Scientist: The target is an RNA-binding protein from the Terrabacteria group, possibly a single domain of it.

Target sequence: MTSPTPQDVLIGTEGIRLGAFLKFAGVLDSGGDVKEAIIDGYVQVNGEIDRRRGRQLQVGDVVTFEGRSFRVQA

Starting nanobody, numbered sequentially along the chain: QVQLQESGGGLVQAGSSLRLACAATGSTSSINIMGWYRQAPGKQRGMVAIISRGGIARYADSVKGRFTISRDNAKNTVYLQMNSLKPEDTATYYCHASANVYTGGRWPLLQYWGQGTQVTVSS

Colleague: Every structure and binding change here is a computed prediction, not an observation.

Scientist: What is the net effect on binding when the starting nanobody takes the edit S52F?

Colleague: A predicted loss. The binder's Ser52, in CDR2, rests against Phe24 on a target helix. With phenylalanine there, the model finds no reliable pose, perhaps because the ring is too bulky for that space. The starting design stays.

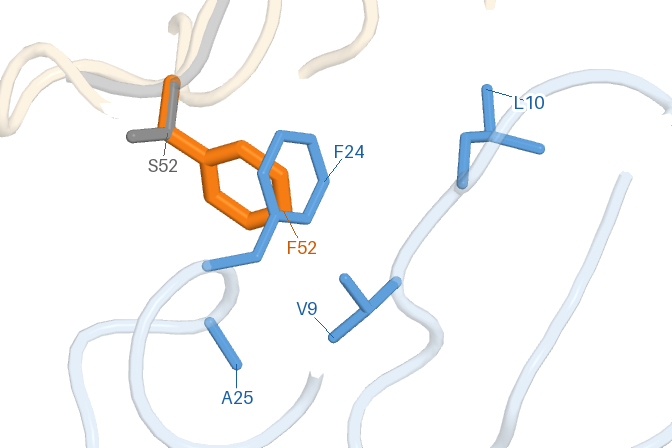
S52F laid onto the earlier pose near target Phe24 and Ala25, with the old side chain gray, the new one orange and target residues blue. These views use one predicted model apiece and draw its polar contacts as dashes; some don't hold up in repeat predictions, and the text doesn't count them.

Scientist: Does I33L reduce the binder's affinity for the target?

Colleague: Yes, it is predicted to, so Ile33 stays. This CDR1 residue also packs against the target's Phe24, and the leucine variant cannot be placed with confidence. The two side chains are equally large but branch differently, which suggests that shape matters here.

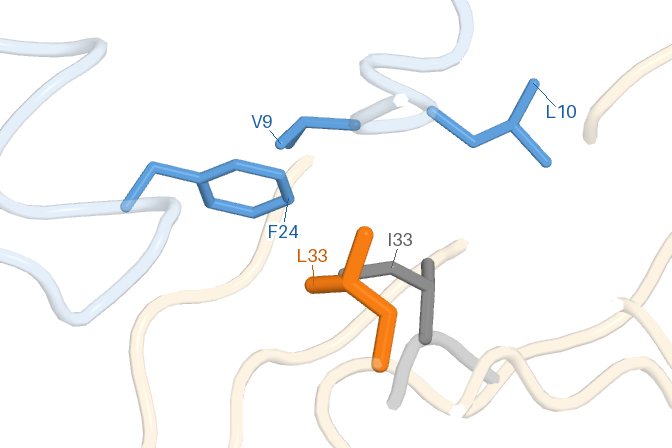
I33L with target Val9, Leu10 and Phe24.

Scientist: Is a variant with both S52I and I56D expected to keep, gain or lose binding?

Colleague: It is expected to gain a great deal, and becomes the best design so far. In CDR2, Ile52 packs against the target's Lys23 as well as Phe24. Asp56 keeps the old isoleucine's contact with Phe24 and adds a salt bridge to Lys23.

The pose shifts too. The binder's Asn32 now hydrogen-bonds to the backbone of target Lys23 and Phe24, and its Tyr37 meets target Leu10. In CDR3, Asn100 and Trp107 give up their packing on target Gln7, and Asn100 loses its bond to the target's Asp8 backbone. Extra packing and a matched charge could both help, but this step cannot divide the credit.

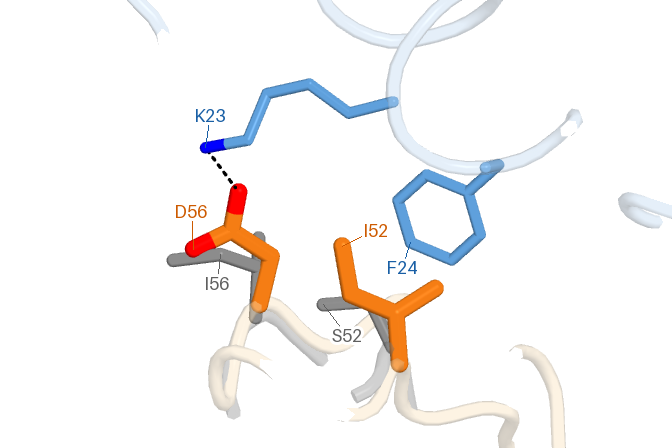
S52I and I56D with target Lys23 and Phe24, the old binder laid onto the new pose.

Scientist: What does R58N do to binding in that design?

Colleague: It brings a large predicted loss and is dropped. Arg58, in CDR2, hydrogen-bonds to the backbone of the target's Ile11, Glu14 and Gly15, and lies against Ile16 and Phe24. Asparagine leaves no dependable pose. It is probably too short to reach that loop while also covering the hydrophobic residues beside it.

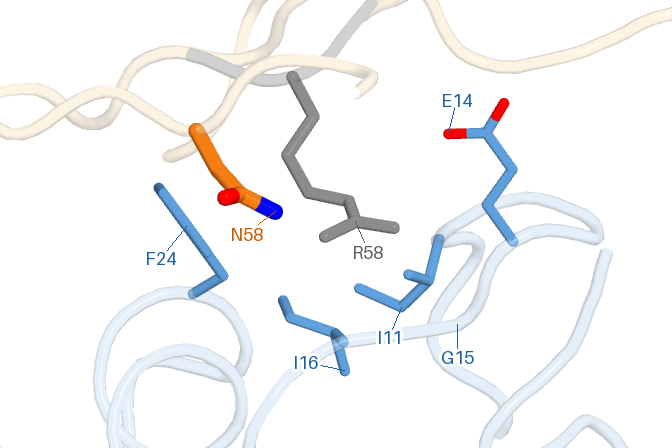
R58N with target Ile11, Glu14, Gly15, Ile16 and Phe24.

Scientist: Do D56I and H96M together reduce affinity?

Colleague: Yes, sharply, in the prediction, and neither is kept. The binder's Asp56 pairs with target Lys23 and touches Phe24, while His96 in CDR3 packs against target Leu10. The variant has no trustworthy pose. Isoleucine cannot form the salt bridge, a plausible cause, but the methionine may contribute too.

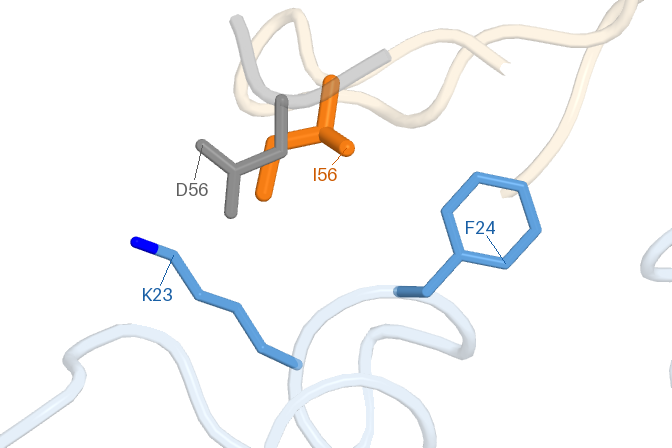
D56I with target Lys23 and Phe24.

Scientist: Should the A57E variant keep, gain or lose binding?

Colleague: It is likely to lose binding, so Ala57 stays. Either residue at this CDR2 position only grazes the target's Phe24. Elsewhere, the binder's Arg58 gains packing on target Ile11, and its Lys64 loses a salt bridge to target Glu14. Those indirect changes do not establish a cause.

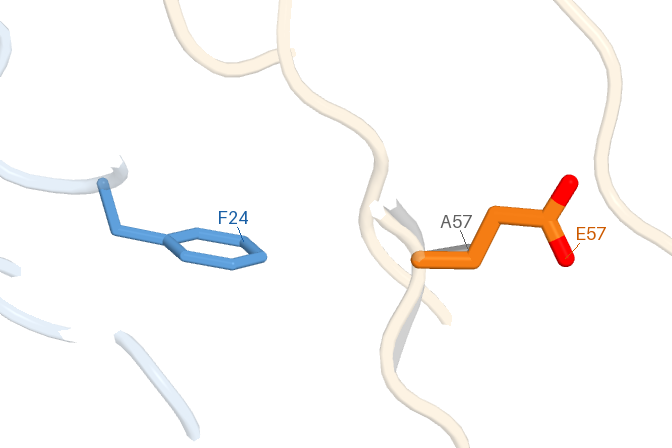
A57E with target Phe24.

Scientist: What is the net effect of L109V with Q111E?

Colleague: A large predicted loss, so both are discarded. These CDR3 residues lie along a target strand: Leu109 packs against Gln7 and Val9, and Gln111 hydrogen-bonds to the Asp8 backbone and rests on Leu10. The model cannot settle on a pose for the variant. Valine has less reach, while glutamate lacks glutamine's hydrogen-bond donor and brings negative charge near the target's Asp8. Either could be responsible.

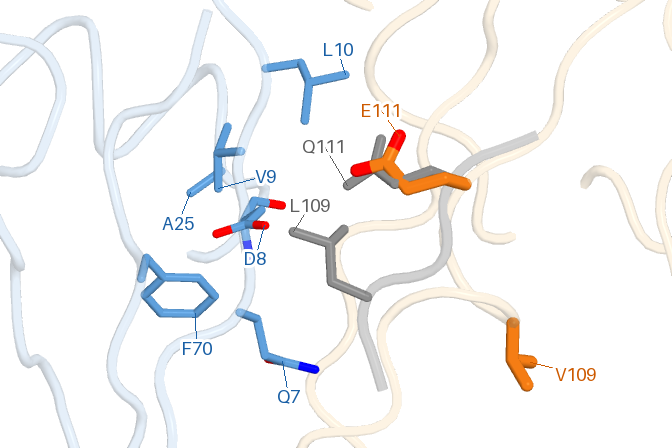
L109V and Q111E laid onto the earlier pose, with target Gln7, Asp8, Val9 and Leu10.

Scientist: Does Y59W weaken binding?

Colleague: No, predicted binding is about the same, and the edit is not carried forward. Both aromatic residues at this CDR2 position merely brush the target's Glu14. The backbone of the binder's Asp61 gains a hydrogen bond to that glutamate, while Lys64 loses its salt bridge to it. The larger ring seems to find nothing more to cover.

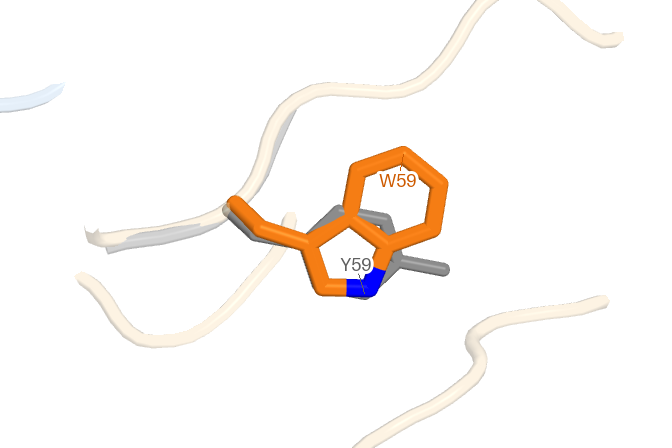
Y59W, with no target residue close enough to be drawn.

Scientist: Is I51V expected to keep, gain or lose binding?

Colleague: It is likely to keep it, and Ile51 stays. Although it belongs to CDR2, neither it nor valine makes lasting contact with the target, which may be why trimming it matters little.

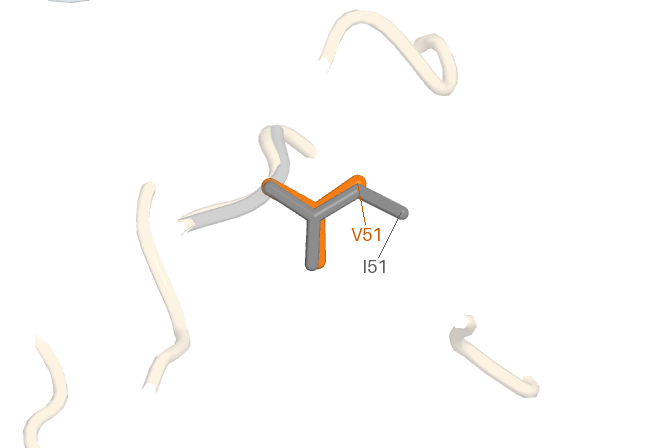
I51V, with no target residue near enough to be shown.

Scientist: What happens to binding with I50L?

Colleague: A predicted gain, making this the best design so far. Ile50, in CDR2, packs against the target's Ile11 and Phe24, whereas leucine keeps only Ile11. The binder's Met47 and Arg58 also close in on Ile11, and its Tyr37 hydrogen-bonds to the backbone of target Ala74. Meanwhile, the binder gives up Asp56's packing on Phe24, His96's on Leu10 and Lys64's salt bridge to Glu14. My inference is that leucine's shape allows a better fit around Ile11, outweighing those losses.

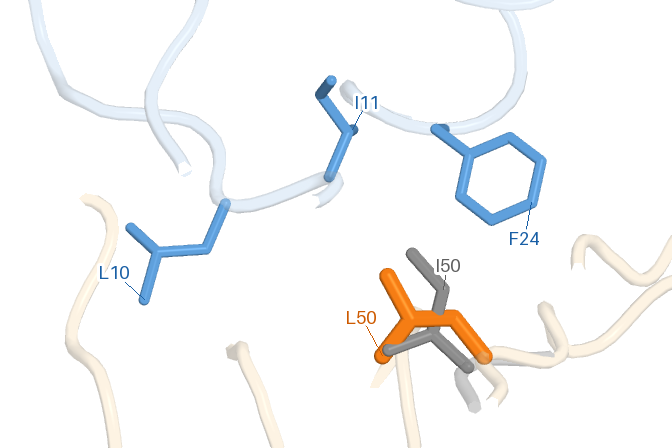
I50L with target Leu10, Ile11 and Phe24.

Scientist: With Leu50 in place, does Y59W reduce affinity?

Colleague: No, the prediction leaves it essentially as is. Tryptophan, like tyrosine, still hardly reaches the target's Glu14, so this position appears peripheral. Tyr59 is retained.

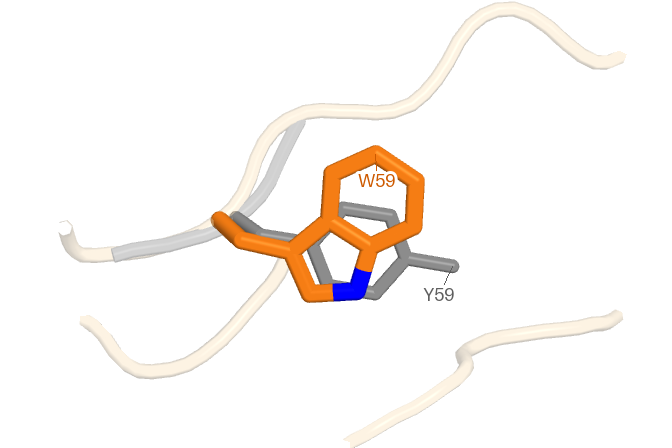
Y59W, again with no target residue close enough to be drawn.

Scientist: Would R58N keep, gain or lose binding in this background?

Colleague: It is predicted to lose heavily, so Arg58 stays. Here the arginine bonds to the backbone of the target's Ile11 and Gly15 and packs against Ile11, Ile16 and Phe24. Asparagine again yields no convincing pose. The repeat suggests that the site needs arginine's combination of reach and hydrogen-bond donors.

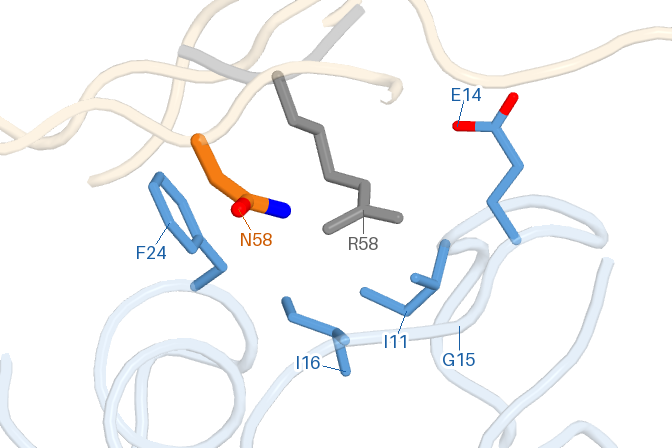
R58N with target Ile11, Gly15, Ile16 and Phe24.

Scientist: What is the net effect of combining L50F and I52F?

Colleague: A large computed loss, and neither edit survives. The binder's Leu50 sits against target Ile11, and its Ile52 against target Lys23 and Phe24. With rings at both positions, no reliable pose emerges. Crowding would fit the earlier S52F result, but L50F cannot be judged separately.

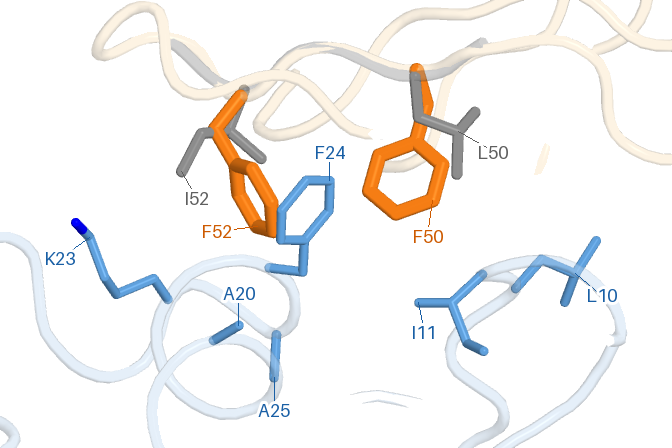
L50F and I52F laid onto the earlier pose, with target Ile11, Lys23 and Phe24.

Scientist: Does A57E lower the affinity of the Leu50 design?

Colleague: Yes, the model predicts a drop, and alanine remains. Both residues still only skim the target's Phe24, and the contacts do not explain the result. The binder's Lys64 salt bridge is already gone in this design, so losing it cannot account for both A57E outcomes.

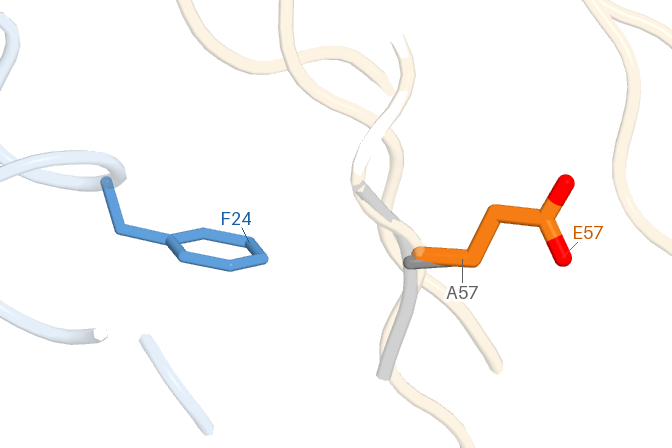
A57E in the Leu50 design, with target Phe24.

Scientist: Is D56N expected to keep, gain or lose binding?

Colleague: It is expected to lose a great deal, so Asp56 stays. The salt bridge to the target's Lys23 disappears, and asparagine makes only glancing contact with Lys23 and Phe24. The binder's His96 regains packing on target Leu10, which evidently does not compensate. Asparagine is nearly aspartate's shape but neutral, so this single edit points strongly to the charge. It also fits the loss when D56I came with H96M.

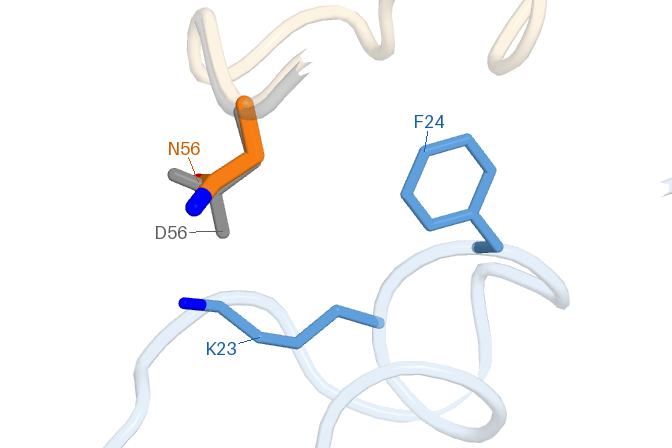
D56N with target Lys23 and Phe24.

Scientist: What net effect does P108V have on binding?

Colleague: A predicted gain, and it becomes the best design so far. Pro108, in CDR3, lightly touches the target's Gln7, and valine lightly touches Gln7 and Arg68. Such faint contacts do not explain the gain. Replacing proline frees the backbone and might help the binder's neighboring Trp107 and Leu109 settle against the target strand, but that is conjecture.

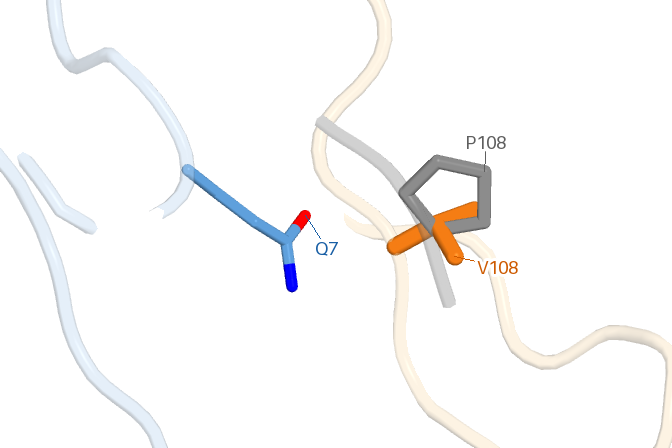
P108V with target Gln7.

Scientist: Does W107Y reduce affinity?

Colleague: No, computed binding hardly moves, and Trp107 is retained. Both residues at this CDR3 position hydrogen-bond through their backbone to the target's Gln7 and pack against its Arg68. The backbone bond needs no particular side chain, and either ring seems adequate against arginine. The binder's Asn100 loses its bond to the backbone of target Ala25, with no apparent net cost.

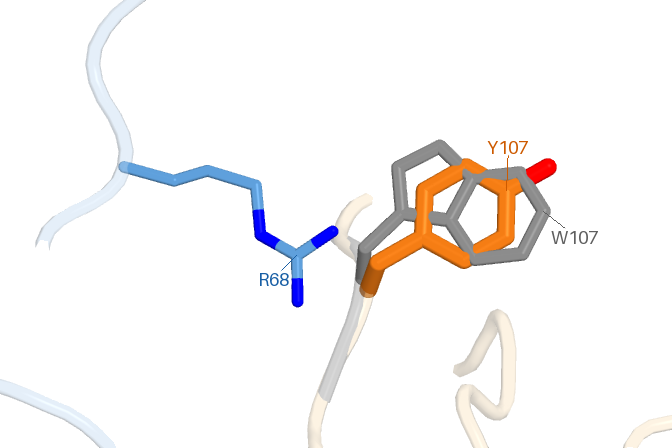
W107Y with target Arg68.

Scientist: Should N100V keep, gain or lose binding?

Colleague: It is likely to lose binding, so Asn100 stays. This CDR3 asparagine hydrogen-bonds to the target's Ala25 backbone and to Arg68. Valine's side chain can do neither and only brushes Ala25, and the binder's Gln111 also loses its packing on target Leu10. Since W107Y shed the Ala25 bond without a net loss, the Arg68 bond or the combined changes may matter more.

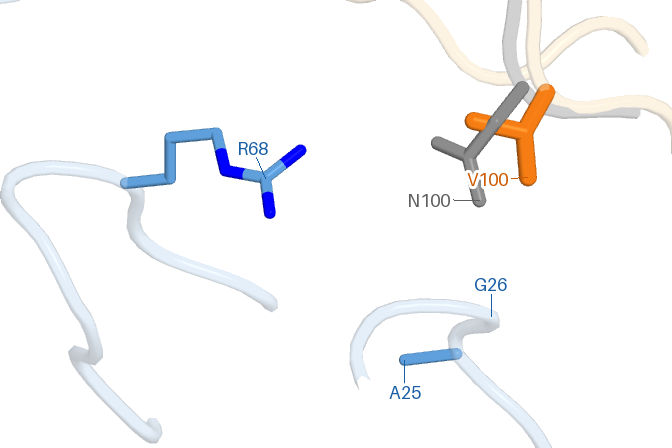
N100V with target Ala25, Gly26 and Arg68.

Scientist: What is the net effect of I52R?

Colleague: A large predicted loss, and Ile52 remains. It packs against the target's Lys23 and Phe24, while the arginine variant cannot be positioned reliably. Arginine would put positive charge beside that lysine and might compete for the binder's Asp56. Like phenylalanine, it may also simply be too large.

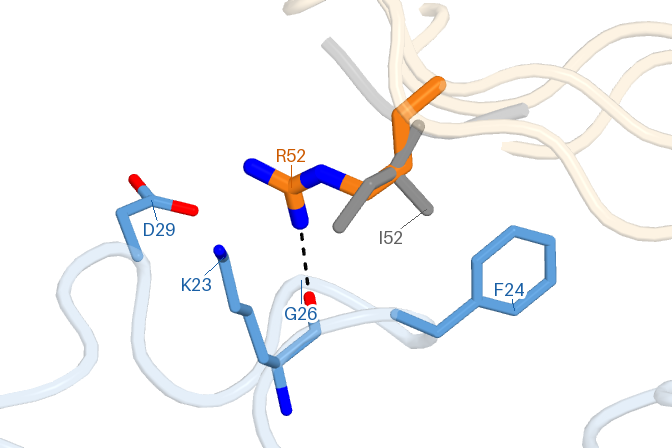
I52R with target Lys23, Phe24, Gly26 and Asp29.

Scientist: Which design comes out best overall?

Colleague: The one carrying I50L, S52I, I56D and P108V. It is predicted to bind far better than the starting nanobody, and its modelled interface is confident.

Final sequence: QVQLQESGGGLVQAGSSLRLACAATGSTSSINIMGWYRQAPGKQRGMVALIIRGGDARYADSVKGRFTISRDNAKNTVYLQMNSLKPEDTATYYCHASANVYTGGRWVLLQYWGQGTQVTVSS

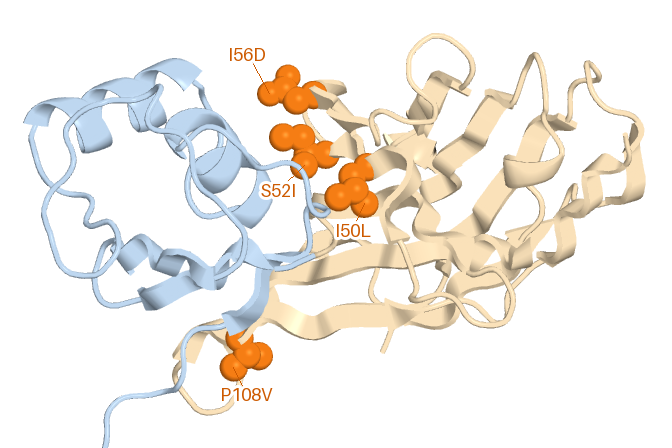
The final complex, with the target pale blue, the binder pale orange and the side chains that differ from the start as orange spheres.

Scientist: So what does this target want from a binder?

Colleague: The predictions favor closely fitted aliphatic side chains around the target's Phe24 and Ile11, supported by well-placed polar groups. On the binder, that means isoleucine at 33 and 52 against Phe24, and leucine at 50 against Ile11. Position 56 needs a negative charge, supplied by aspartate, facing target Lys23. Position 58 needs arginine's reach to bond with the backbone of target Ile11 and Gly15. The binder's Asn32 adds backbone contacts at target Lys23 and Phe24, though no step tests it directly.

In CDR3, the predictions favor asparagine at 100 for hydrogen bonding, valine over proline at 108, and either tryptophan or tyrosine at 107 against target Arg68. Leu109 and Gln111 follow the target strand from Gln7 to Leu10 and are best kept, although they are only tested together. Positions 51 and 59 tolerate the conservative edits tried, without benefit.

The predictions argue against bulk or positive charge at 52, neutralizing 56, shortening 58 and putting valine at 100. Even leucine at 33 and glutamate at 57 cost predicted binding, so neither a similar side chain nor a marginal position guarantees a harmless edit.